# Mutating an antibody Fv against CheY

The target is the response regulator receiver domain protein CheY from Rhodospirillum rubrum.

Target sequence: MFPSIPRPPSKPPAVLVVEDDPIIGLDLCETFTDLGYVSIHNATSASQALSILETQPIALAVLDYVLERGATSLPVADTLLVRSIPYLFITGVSDYDGFGKGIPFRHATAPRIEKPFVPTTLKATLLLLLRGRPHLLPAAGTTLE

Starting heavy (HC) and light (LC) chains, each numbered sequentially: VH: EVQLVESGGGLIQPGGSLRLSCVVSGFTISGHFMSWIRQAPGKGLEWVSVISLNGNTYYADSVKGRFTISRDSSQNTLYLQMNSLRAEDTAVYYCARVDPPALAWGQGTLVTVSS VL: DIQMTQSPSPLSASVGDRVTITCQASQDILIFLNWYQQKPGKAPKLLIHDTSKLEAGVPSRFSGSGSGTDFTFTISSLQPEDIATYYCQQLYDPKATFGGGTKVEIK

Here is the predicted structure of the unmutated complex.
């Protein structure tokens, strides 16, 4: 008599956008809204992004690597990688050398879109990033298993 | 399928030179960090050299100045030019693609440096 | 370069024993540590990546834990087929440095 455990209702996936330029940040958030995401958190610093990661159930992230005053989103990218949260970069930095000032080698599997981004390119990149995780797409709805 | 096949090992006298080759398939060599790793008989694994996406090269101190890593993207092949060989360079040499989270390895080629 | 210090080496244990191998990094490498098994005459085989994530087909008696500079590899119940040398390896940077290895033998 033990019936199947009811599936919990799915939550809409929450998106973290790390971008300190308010115009680009707004453009990214609008692009995710147009794609159908309803829970979008914009952070303008690494410390704000880390605070959001500690308090919100972030399902995926989009990062600008270089932030103001020589800071980078590296601490955020490392946290996302450690937690297995899918992420991509939208950045002008293309060097994955690991020995220079660019994006470290351990992040080489994260997709990268060079700025300025095109919304259709972002959508295509998200589809590839999330291909094994359809419940993280906005049209996926409730995931059965 | 990812494959890495090393060749060019053999017996050489101290002071001699040898060039190892690693032909790869299932991926394009220029899109990845590529490495040589060696294992002396009865000893542990030792990183030897790596070439980055940008073509920058790095070497273990024990081989610096004597070994040169290079690649030929048109032949999808990684090379290790080994000069001024010493008895302590005797090892199985593995070619590796260095992709997070882990390495992809070849089967290795034996280099023996002996009088 | 990031140095990896592995202990014990060698290690003798009986079938059924819990085996523990430790690995210490010379700097914080977060969770970017792998464990390899090497049997005589064979290339190393990846068992665990990113500290604790088992590769497909790896028996559940193998596990890994740790972070930062201190990492542990465990075989919960040693089997005869587990006779091998085990290596830790950092992949925090592309100079994929290895520990010195732990040869596991049956008593």
């Amino acid at each position: 008599m033990f019936p199947s455990i009811p599936r919990p209702p799915s939550k809409p996936p929450a998106v973290l956008v790390v971008e300190d330029d308010p115009i680009i940040g707004l453009d990214l958030c609008e692009t995710f809204t147009d794609l159908g995401y309803v829970s979008i958190h914009n952070a303008t610093s690494a410390s704000q992004a880390l605070s959001i990661l500690e308090t919100q159930p972030i399902a995926l992230a989009v990062l600008d690597y270089v932030l103001e005053r020589g800071a980078t989103s590296l601490p955020v990218a490392d946290t996302l990688l450690v937690r297995s949260i899918p992420y991509l970069f939208i950045t002008g930095v293309s060097d994955y050398d690991g020995f220079g000032k660019g994006i470290p080698f351990r992040h080489a599997t994260a997709p990268r879109i060079e700025k300025p981004f095109v919304p259709t390119t972002l959508k295509a990149t998200l589809l590839l990033l999330l291909r094994g995780r359809p419940h993280l797409l906005p049209a996926a709805g409730t995931t059965l298993e | 399928e990812v494959q890495l096949v090393e060749s060019g090992g053999g017996l050489i006298q101290p002071g001699g030179s040898l060039r190892l080759s690693c032909v790869v398939s299932g991926f394009t060599i220029s899109g990845h960090f590529m490495s040589w790793i060696r294992q002396a008989p009865g000893k542990g694994l030792e990183w030897v050299s790596v070439i980055s996406l940008n073509g920058n090269t790095y070497y273990a101190d024990s081989v610096k100045g004597r070994f040169t890593i290079s690649r030929d993207s048109s032949q999808n092949t990684l090379y290790l030019q080994m000069n001024s060989l010493r008895a302590e360079d005797t090892a199985v040499y593995y070619c590796a693609r260095v992709d997070p989270p882990a390495l992809a390895w070849g089967q290795g080629t034996l280099v023996t440096v002996s009088s | 370069d990031i140095q990896m210090t592995q202990s014990p080496s060698p290690l003798s244990a009986s079938v059924g024993d819990r085996v523990t191998i430790t690995c210490q990094a010379s700097q914080d490498i977060l969770i970017f540590l792998n464990w390899y098994q090497q049997k005589p005459g064979k290339a190393p085989k990846l068992l665990i990546h990113d500290t604790s994530k088992l590769e497909a087909g790896v028996p559940s008696r193998f596990s890994g834990s740790g972070s930062g500079t201190d990492f542990t590899f465990t075989i919960s119940s040693l089997q005869p087929e587990d006779i091998a040398t085990y290596y830790c390896q950092q992949l925090y940077d592309p100079k994929a440095t290895f520990g010195g290895g732990t040869k596991v033998e049956i008593k």

All structures and binding effects here come from computation, and none is measured.

## LC F32E + LC D93I

Problem: Does this mutant move binding up, down or not at all?

Solution: Sharply down, by prediction. In the starting design, LC Phe32 rests against target Leu81 and Arg106, while LC Asp93 only grazes target Phe105. The mutant has no reliable pose. Putting a charge beside leucine may be costly, but the two mutations cannot be judged separately.

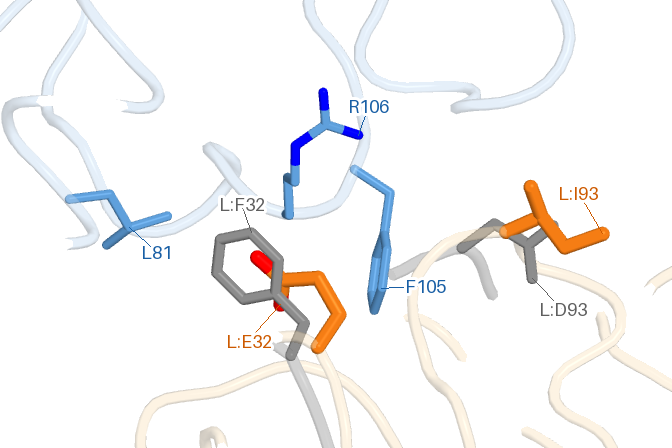
LC F32E + LC D93I laid onto the earlier pose near target Leu81, Phe105 and Arg106, with old side chains gray, new ones orange and target residues blue. These views use one predicted model apiece and draw its polar contacts as dashes; the text goes by what most predictions agree on, which may be fewer bonds.

## HC Y58N + LC L30H + LC I31F + LC D93P

Problem: Do these mutations weaken the interaction?

Solution: Yes, the predicted interaction is far weaker. In the current lead, HC Tyr58 hydrogen-bonds to target Asp97 and lies against Phe99, while LC Leu30 and Ile31 meet target Asp78 and Val82 on a helix. Disturbing both patches may be too much, though no trustworthy pose emerges to show it.

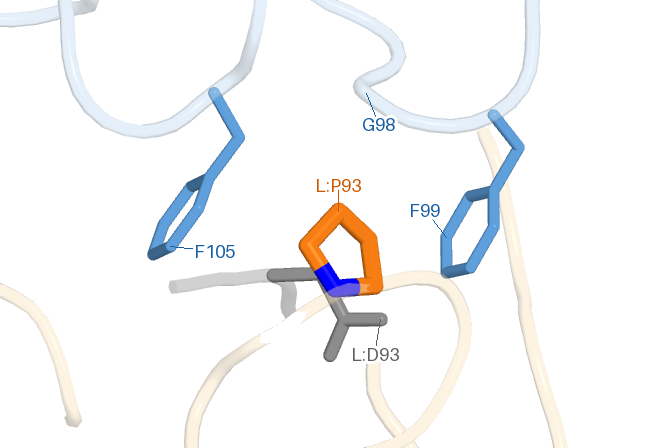
LC D93P laid onto the earlier pose near target Gly98, Phe99 and Phe105.

## LC L30Y + LC K53R

Problem: How does this pair change affinity?

Solution: It probably lowers it. A bulky ring replaces LC Leu30 beside target Asp78, and arginine replaces the lysine that hydrogen-bonds to target Ser84. Arginine keeps the charge but changes the bonding geometry. The mutant's placement is uncertain, so the cause stays open.

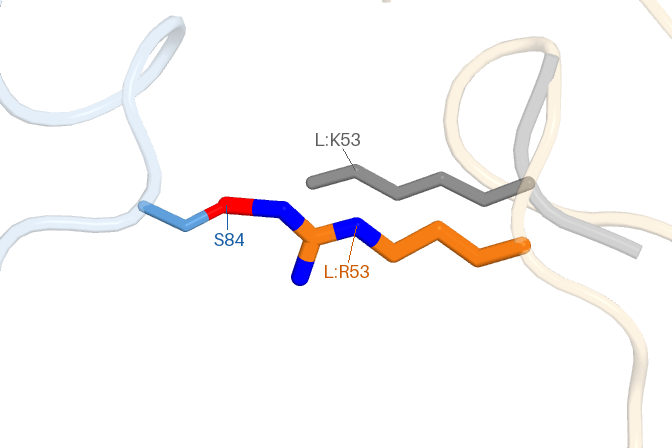
LC K53R beside target Ser84.

## HC Y58F + HC P100V + LC F32Y + LC Y92H

Problem: Is this set tolerated without loss of affinity?

Solution: No, a large loss is predicted. HC Y58F removes the hydroxyl available to target Asp97. The other mutations all alter residues touching target Arg106, including HC Pro100, which also contacts Phe105. Mild substitutions may add up around a shared partner, but there is no dependable pose to check.

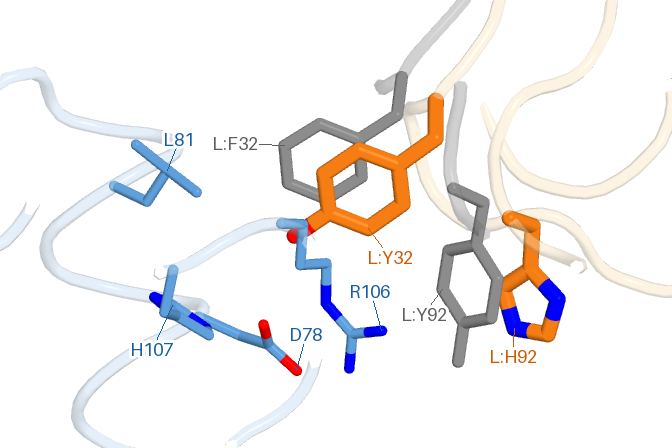
LC F32Y + LC Y92H laid onto the earlier pose near target Asp78, Leu81, Arg106 and His107.

## HC P100D + LC L91N

Problem: Does this mutant improve binding?

Solution: No, it is a major predicted regression. HC Pro100 and LC Leu91, in the third binding loop of each chain, both press against target Phe105. Polar replacements plausibly suit that ring poorly, even with target Arg106 nearby to attract an aspartate. The new contacts cannot be modelled reliably.

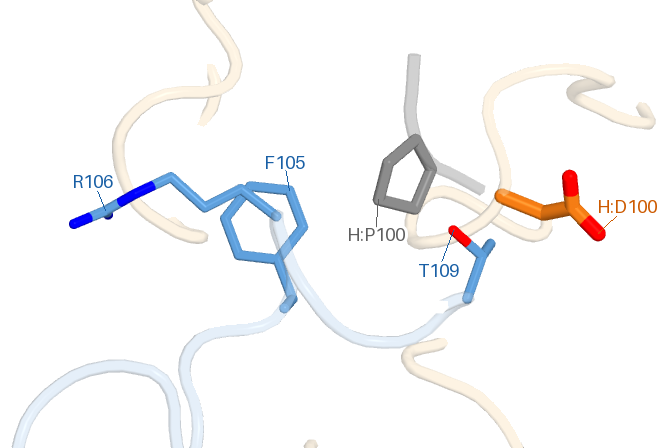
HC P100D near target Phe105, Arg106 and Thr109.

## LC L91G

Problem: Is the effect on binding up, down or flat?

Solution: Flat, as computed. Glycine only brushes target Phe105, where leucine sat firmly, while HC Asn54 gains a hydrogen bond to the backbone of target Tyr96. The leucine appears dispensable, or the new bond offsets its loss. The current lead is still the starting design.

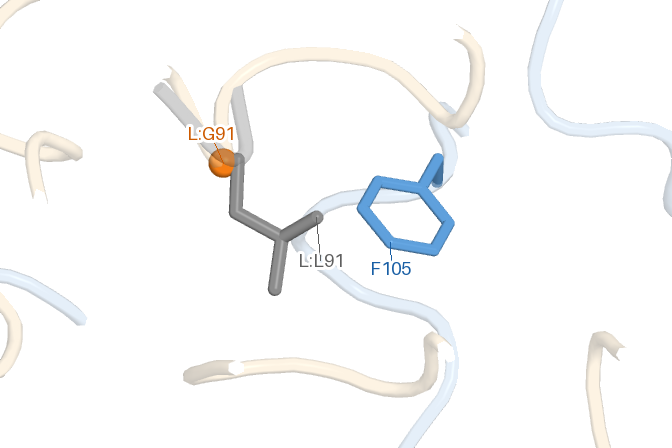
LC L91G beside target Phe105.

## HC V98I

Problem: Does this mutation weaken the interaction?

Solution: No, the predicted interaction is essentially unaffected. Isoleucine contacts target Phe105 as valine does, and its extra carbon seems to add little. The current lead keeps valine.

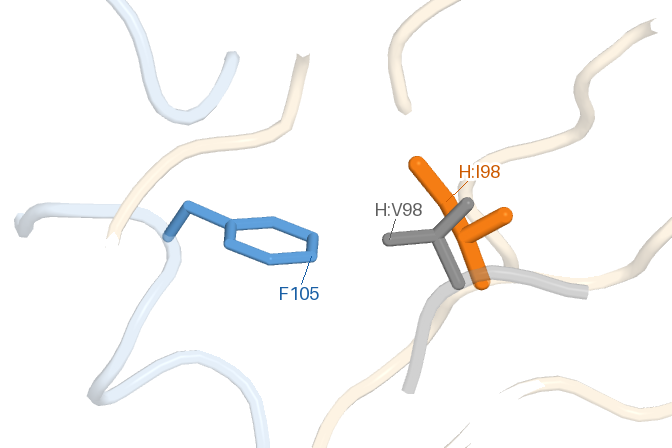
HC V98I beside target Phe105.

## HC L53P + HC D99N + HC P101D + LC K95R

Problem: What happens to affinity in this mutant?

Solution: It probably rises, and the mutant becomes the current lead. HC position 53 gives up a faint contact with target Tyr96, HC Asn99 begins to graze Phe105, and HC position 101 still has no lasting contact. LC Arg95 lies against target Phe99, as lysine did.

Elsewhere, HC Pro100 reaches target Thr109, LC Ile31 shifts from target Val82 to Leu81, and LC Lys53 loses its bond to Ser84. The antibody loops may be settling differently, but no single mutation can take the credit.

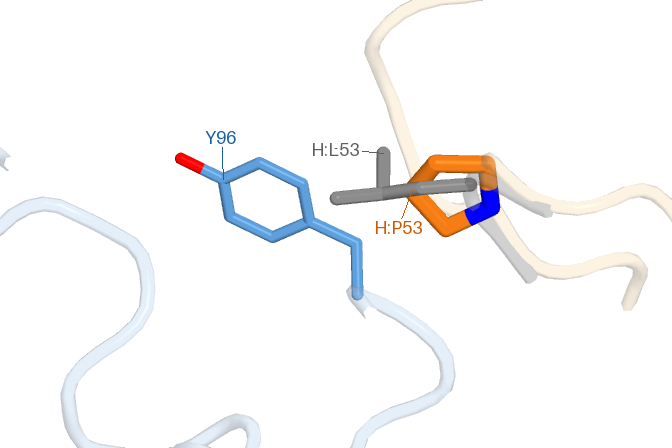
HC L53P near target Tyr96.

## LC F32V

Problem: Is this mutation tolerated without loss of affinity?

Solution: Yes, and predicted affinity even improves, so valine is carried forward. It only skims target Leu81 and Arg106, where phenylalanine made full contact. Meanwhile, HC Pro100 gains target Ala108 and LC Ile31 regains Val82. A smaller nonpolar side chain apparently lets its neighbors fit more closely.

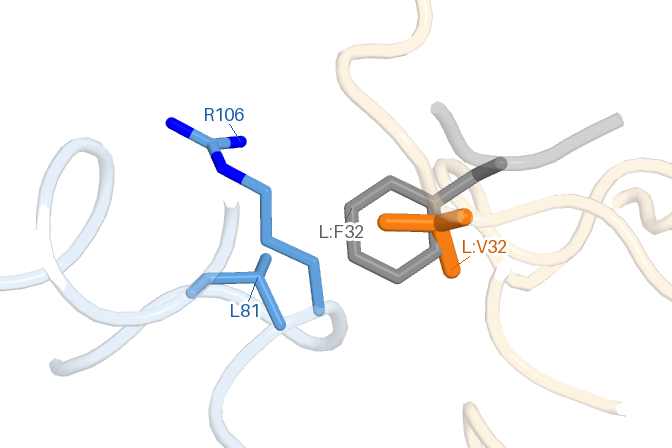
LC F32V near target Leu81 and Arg106.

## HC V98L

Problem: Is this mutant an improvement in binding?

Solution: No, predicted binding is neither better nor worse. Leucine meets target Phe105 just as valine and isoleucine do, suggesting that these aliphatic shapes are interchangeable here. Valine stays.

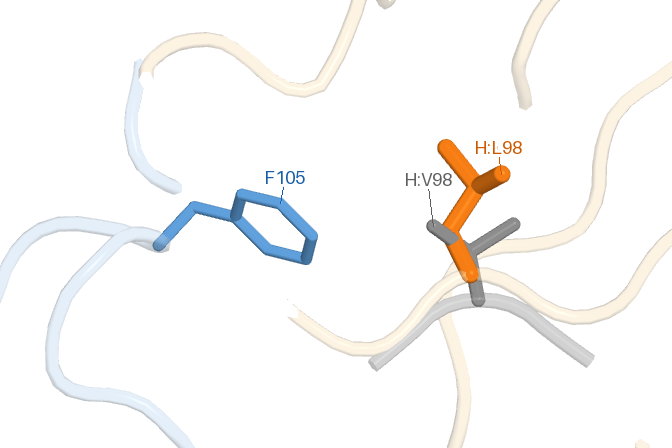
HC V98L beside target Phe105.

## LC L91K

Problem: Does binding go up, go down or stay flat?

Solution: It goes down in the prediction. LC Leu91 now only grazes target Phe105, and lysine makes fuller contact. However, HC Pro100 loses target Phe105 and Arg106, and HC Phe33 loses Asp97. The long, charged side chain may displace more useful heavy-chain contacts.

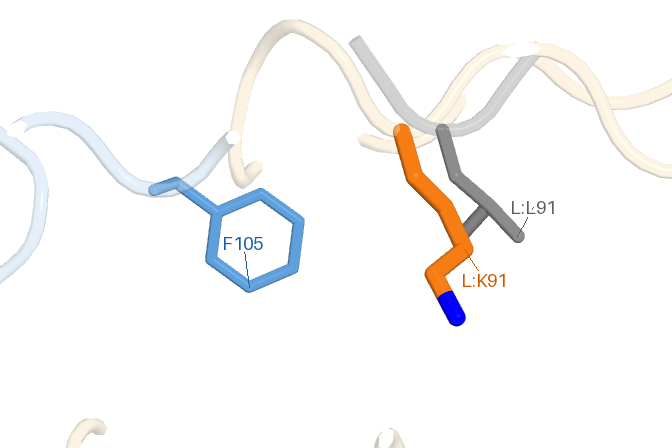
LC L91K beside target Phe105.

## HC V98P + LC L91V + LC Y92F + LC P94E

Problem: Does this combination weaken the interaction?

Solution: Yes, it is predicted to. HC Pro98 and LC Val91 both contact target Phe105. LC Phe92 stays against target Arg106 but, lacking tyrosine's hydroxyl, bonds through its backbone. LC Glu94 keeps target Phe105 while losing the Phe99 contact that proline made.

HC Phe33 gains target Ala108 and LC Val32 closes on Arg106, but the heavy-chain contacts lost with LC L91K disappear again. Crowding at LC position 91 is one possible cause among these mutations.

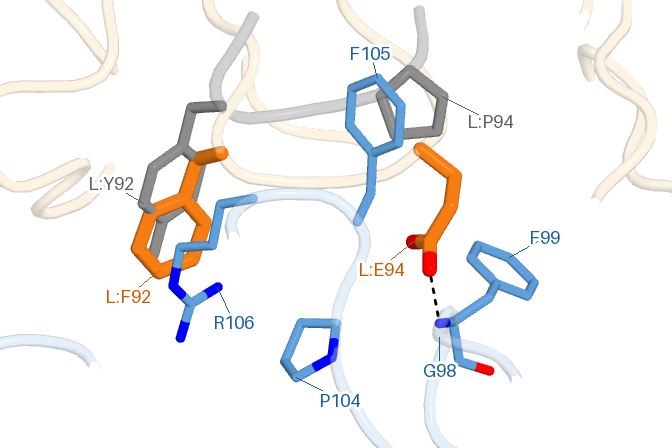
LC P94E + LC Y92F near target Gly98, Phe99, Pro104, Phe105 and Arg106.

## HC Y58A + LC L91G

Problem: How does affinity respond to this pair?

Solution: It probably increases, making this the current lead. HC Tyr58 has already lost its bond to target Asp97, and alanine suffices to keep the Phe99 contact. LC Gly91 lightly touches target Phe105 and Arg106. HC Asn99 gains target Thr109, while LC Arg95 leaves Phe99.

Less bulk may ease the fit. LC L91G alone was neutral, but in a different background, so the gain cannot be assigned to HC Y58A.

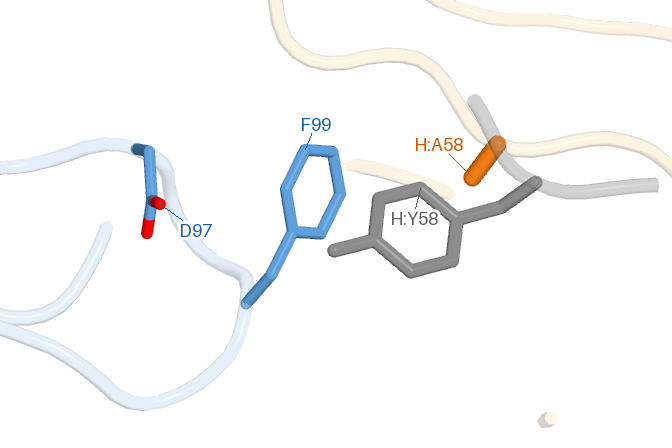
HC Y58A near target Asp97 and Phe99.

## HC V98F + HC N99T + LC P94L + LC R95P

Problem: Are these mutations tolerated without loss of affinity?

Solution: No, predicted affinity falls. The mutated positions keep their partners: HC Phe98 meets target Phe105, HC Thr99 meets Thr109, and LC Leu94 meets Phe99 and Phe105. LC position 95 remains out of steady contact.

LC Val32 takes over target Leu81 from LC Ile31, and LC Tyr92 trades its bond to target Arg106 for one between their backbones. Moving a proline may reshape the loop, but the contacts do not clearly explain the loss.

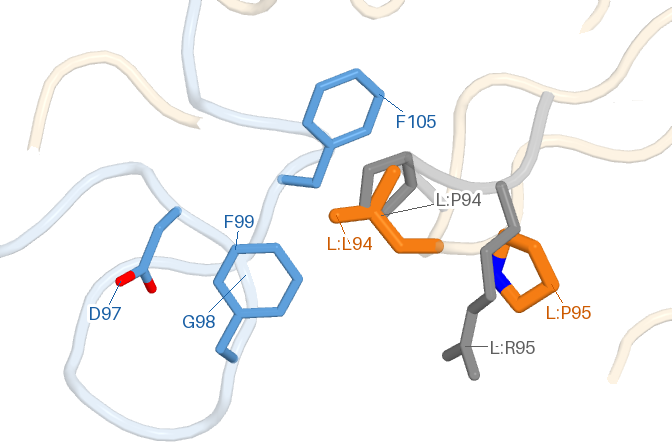
LC P94L + LC R95P near target Asp97, Gly98, Phe99 and Phe105.

## What the predictions favor

The best design carries HC L53P + Y58A + D99N + P101D and LC F32V + L91G + K95R. Its interface is modelled with confidence, and its predicted binding is far better than the starting design's.

Final sequence: VH: EVQLVESGGGLIQPGGSLRLSCVVSGFTISGHFMSWIRQAPGKGLEWVSVISPNGNTAYADSVKGRFTISRDSSQNTLYLQMNSLRAEDTAVYYCARVNPDALAWGQGTLVTVSS VL: DIQMTQSPSPLSASVGDRVTITCQASQDILIVLNWYQQKPGKAPKLLIHDTSKLEAGVPSRFSGSGSGTDFTFTISSLQPEDIATYYCQQGYDPRATFGGGTKVEIK

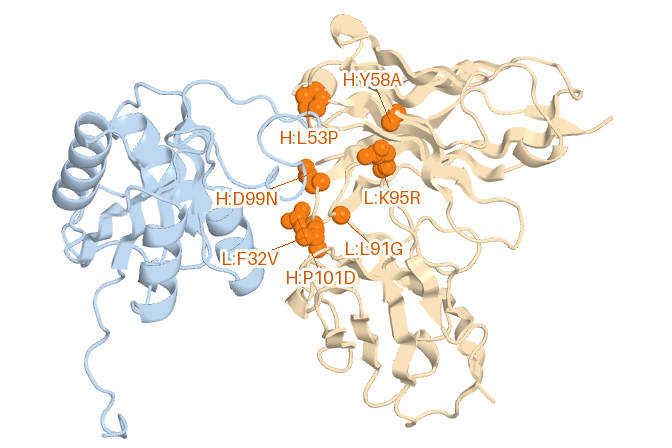
The final complex, with the target pale blue, the binder pale orange and side chains that differ from the start as orange spheres.

The predictions favor nonpolar side chains around the target's loop phenylalanines. HC Phe33, Val98 and Pro100 and LC Pro94 surround Phe105, while HC Val50 and Ala58 and LC Pro94 cover Phe99. HC Pro100 also reaches target Arg106, Ala108 and Thr109.

Hydrogen bonds join HC Asn56 to target Asp97, LC Tyr92 to Arg106, and LC Lys53 to Ser84, although that lysine sits near the like-charged target Arg133. Aliphatic LC Leu30 and Ile31 cover the target helix at Asp78, Leu81 and Val82.

Small residues are favored at LC positions 32 and 91 and HC position 58, while extra aliphatic bulk at HC position 98 brings no predicted gain. Avoid lysine at LC position 91, and be wary of replacing HC Pro100 or LC Pro94, although both were changed only in combinations.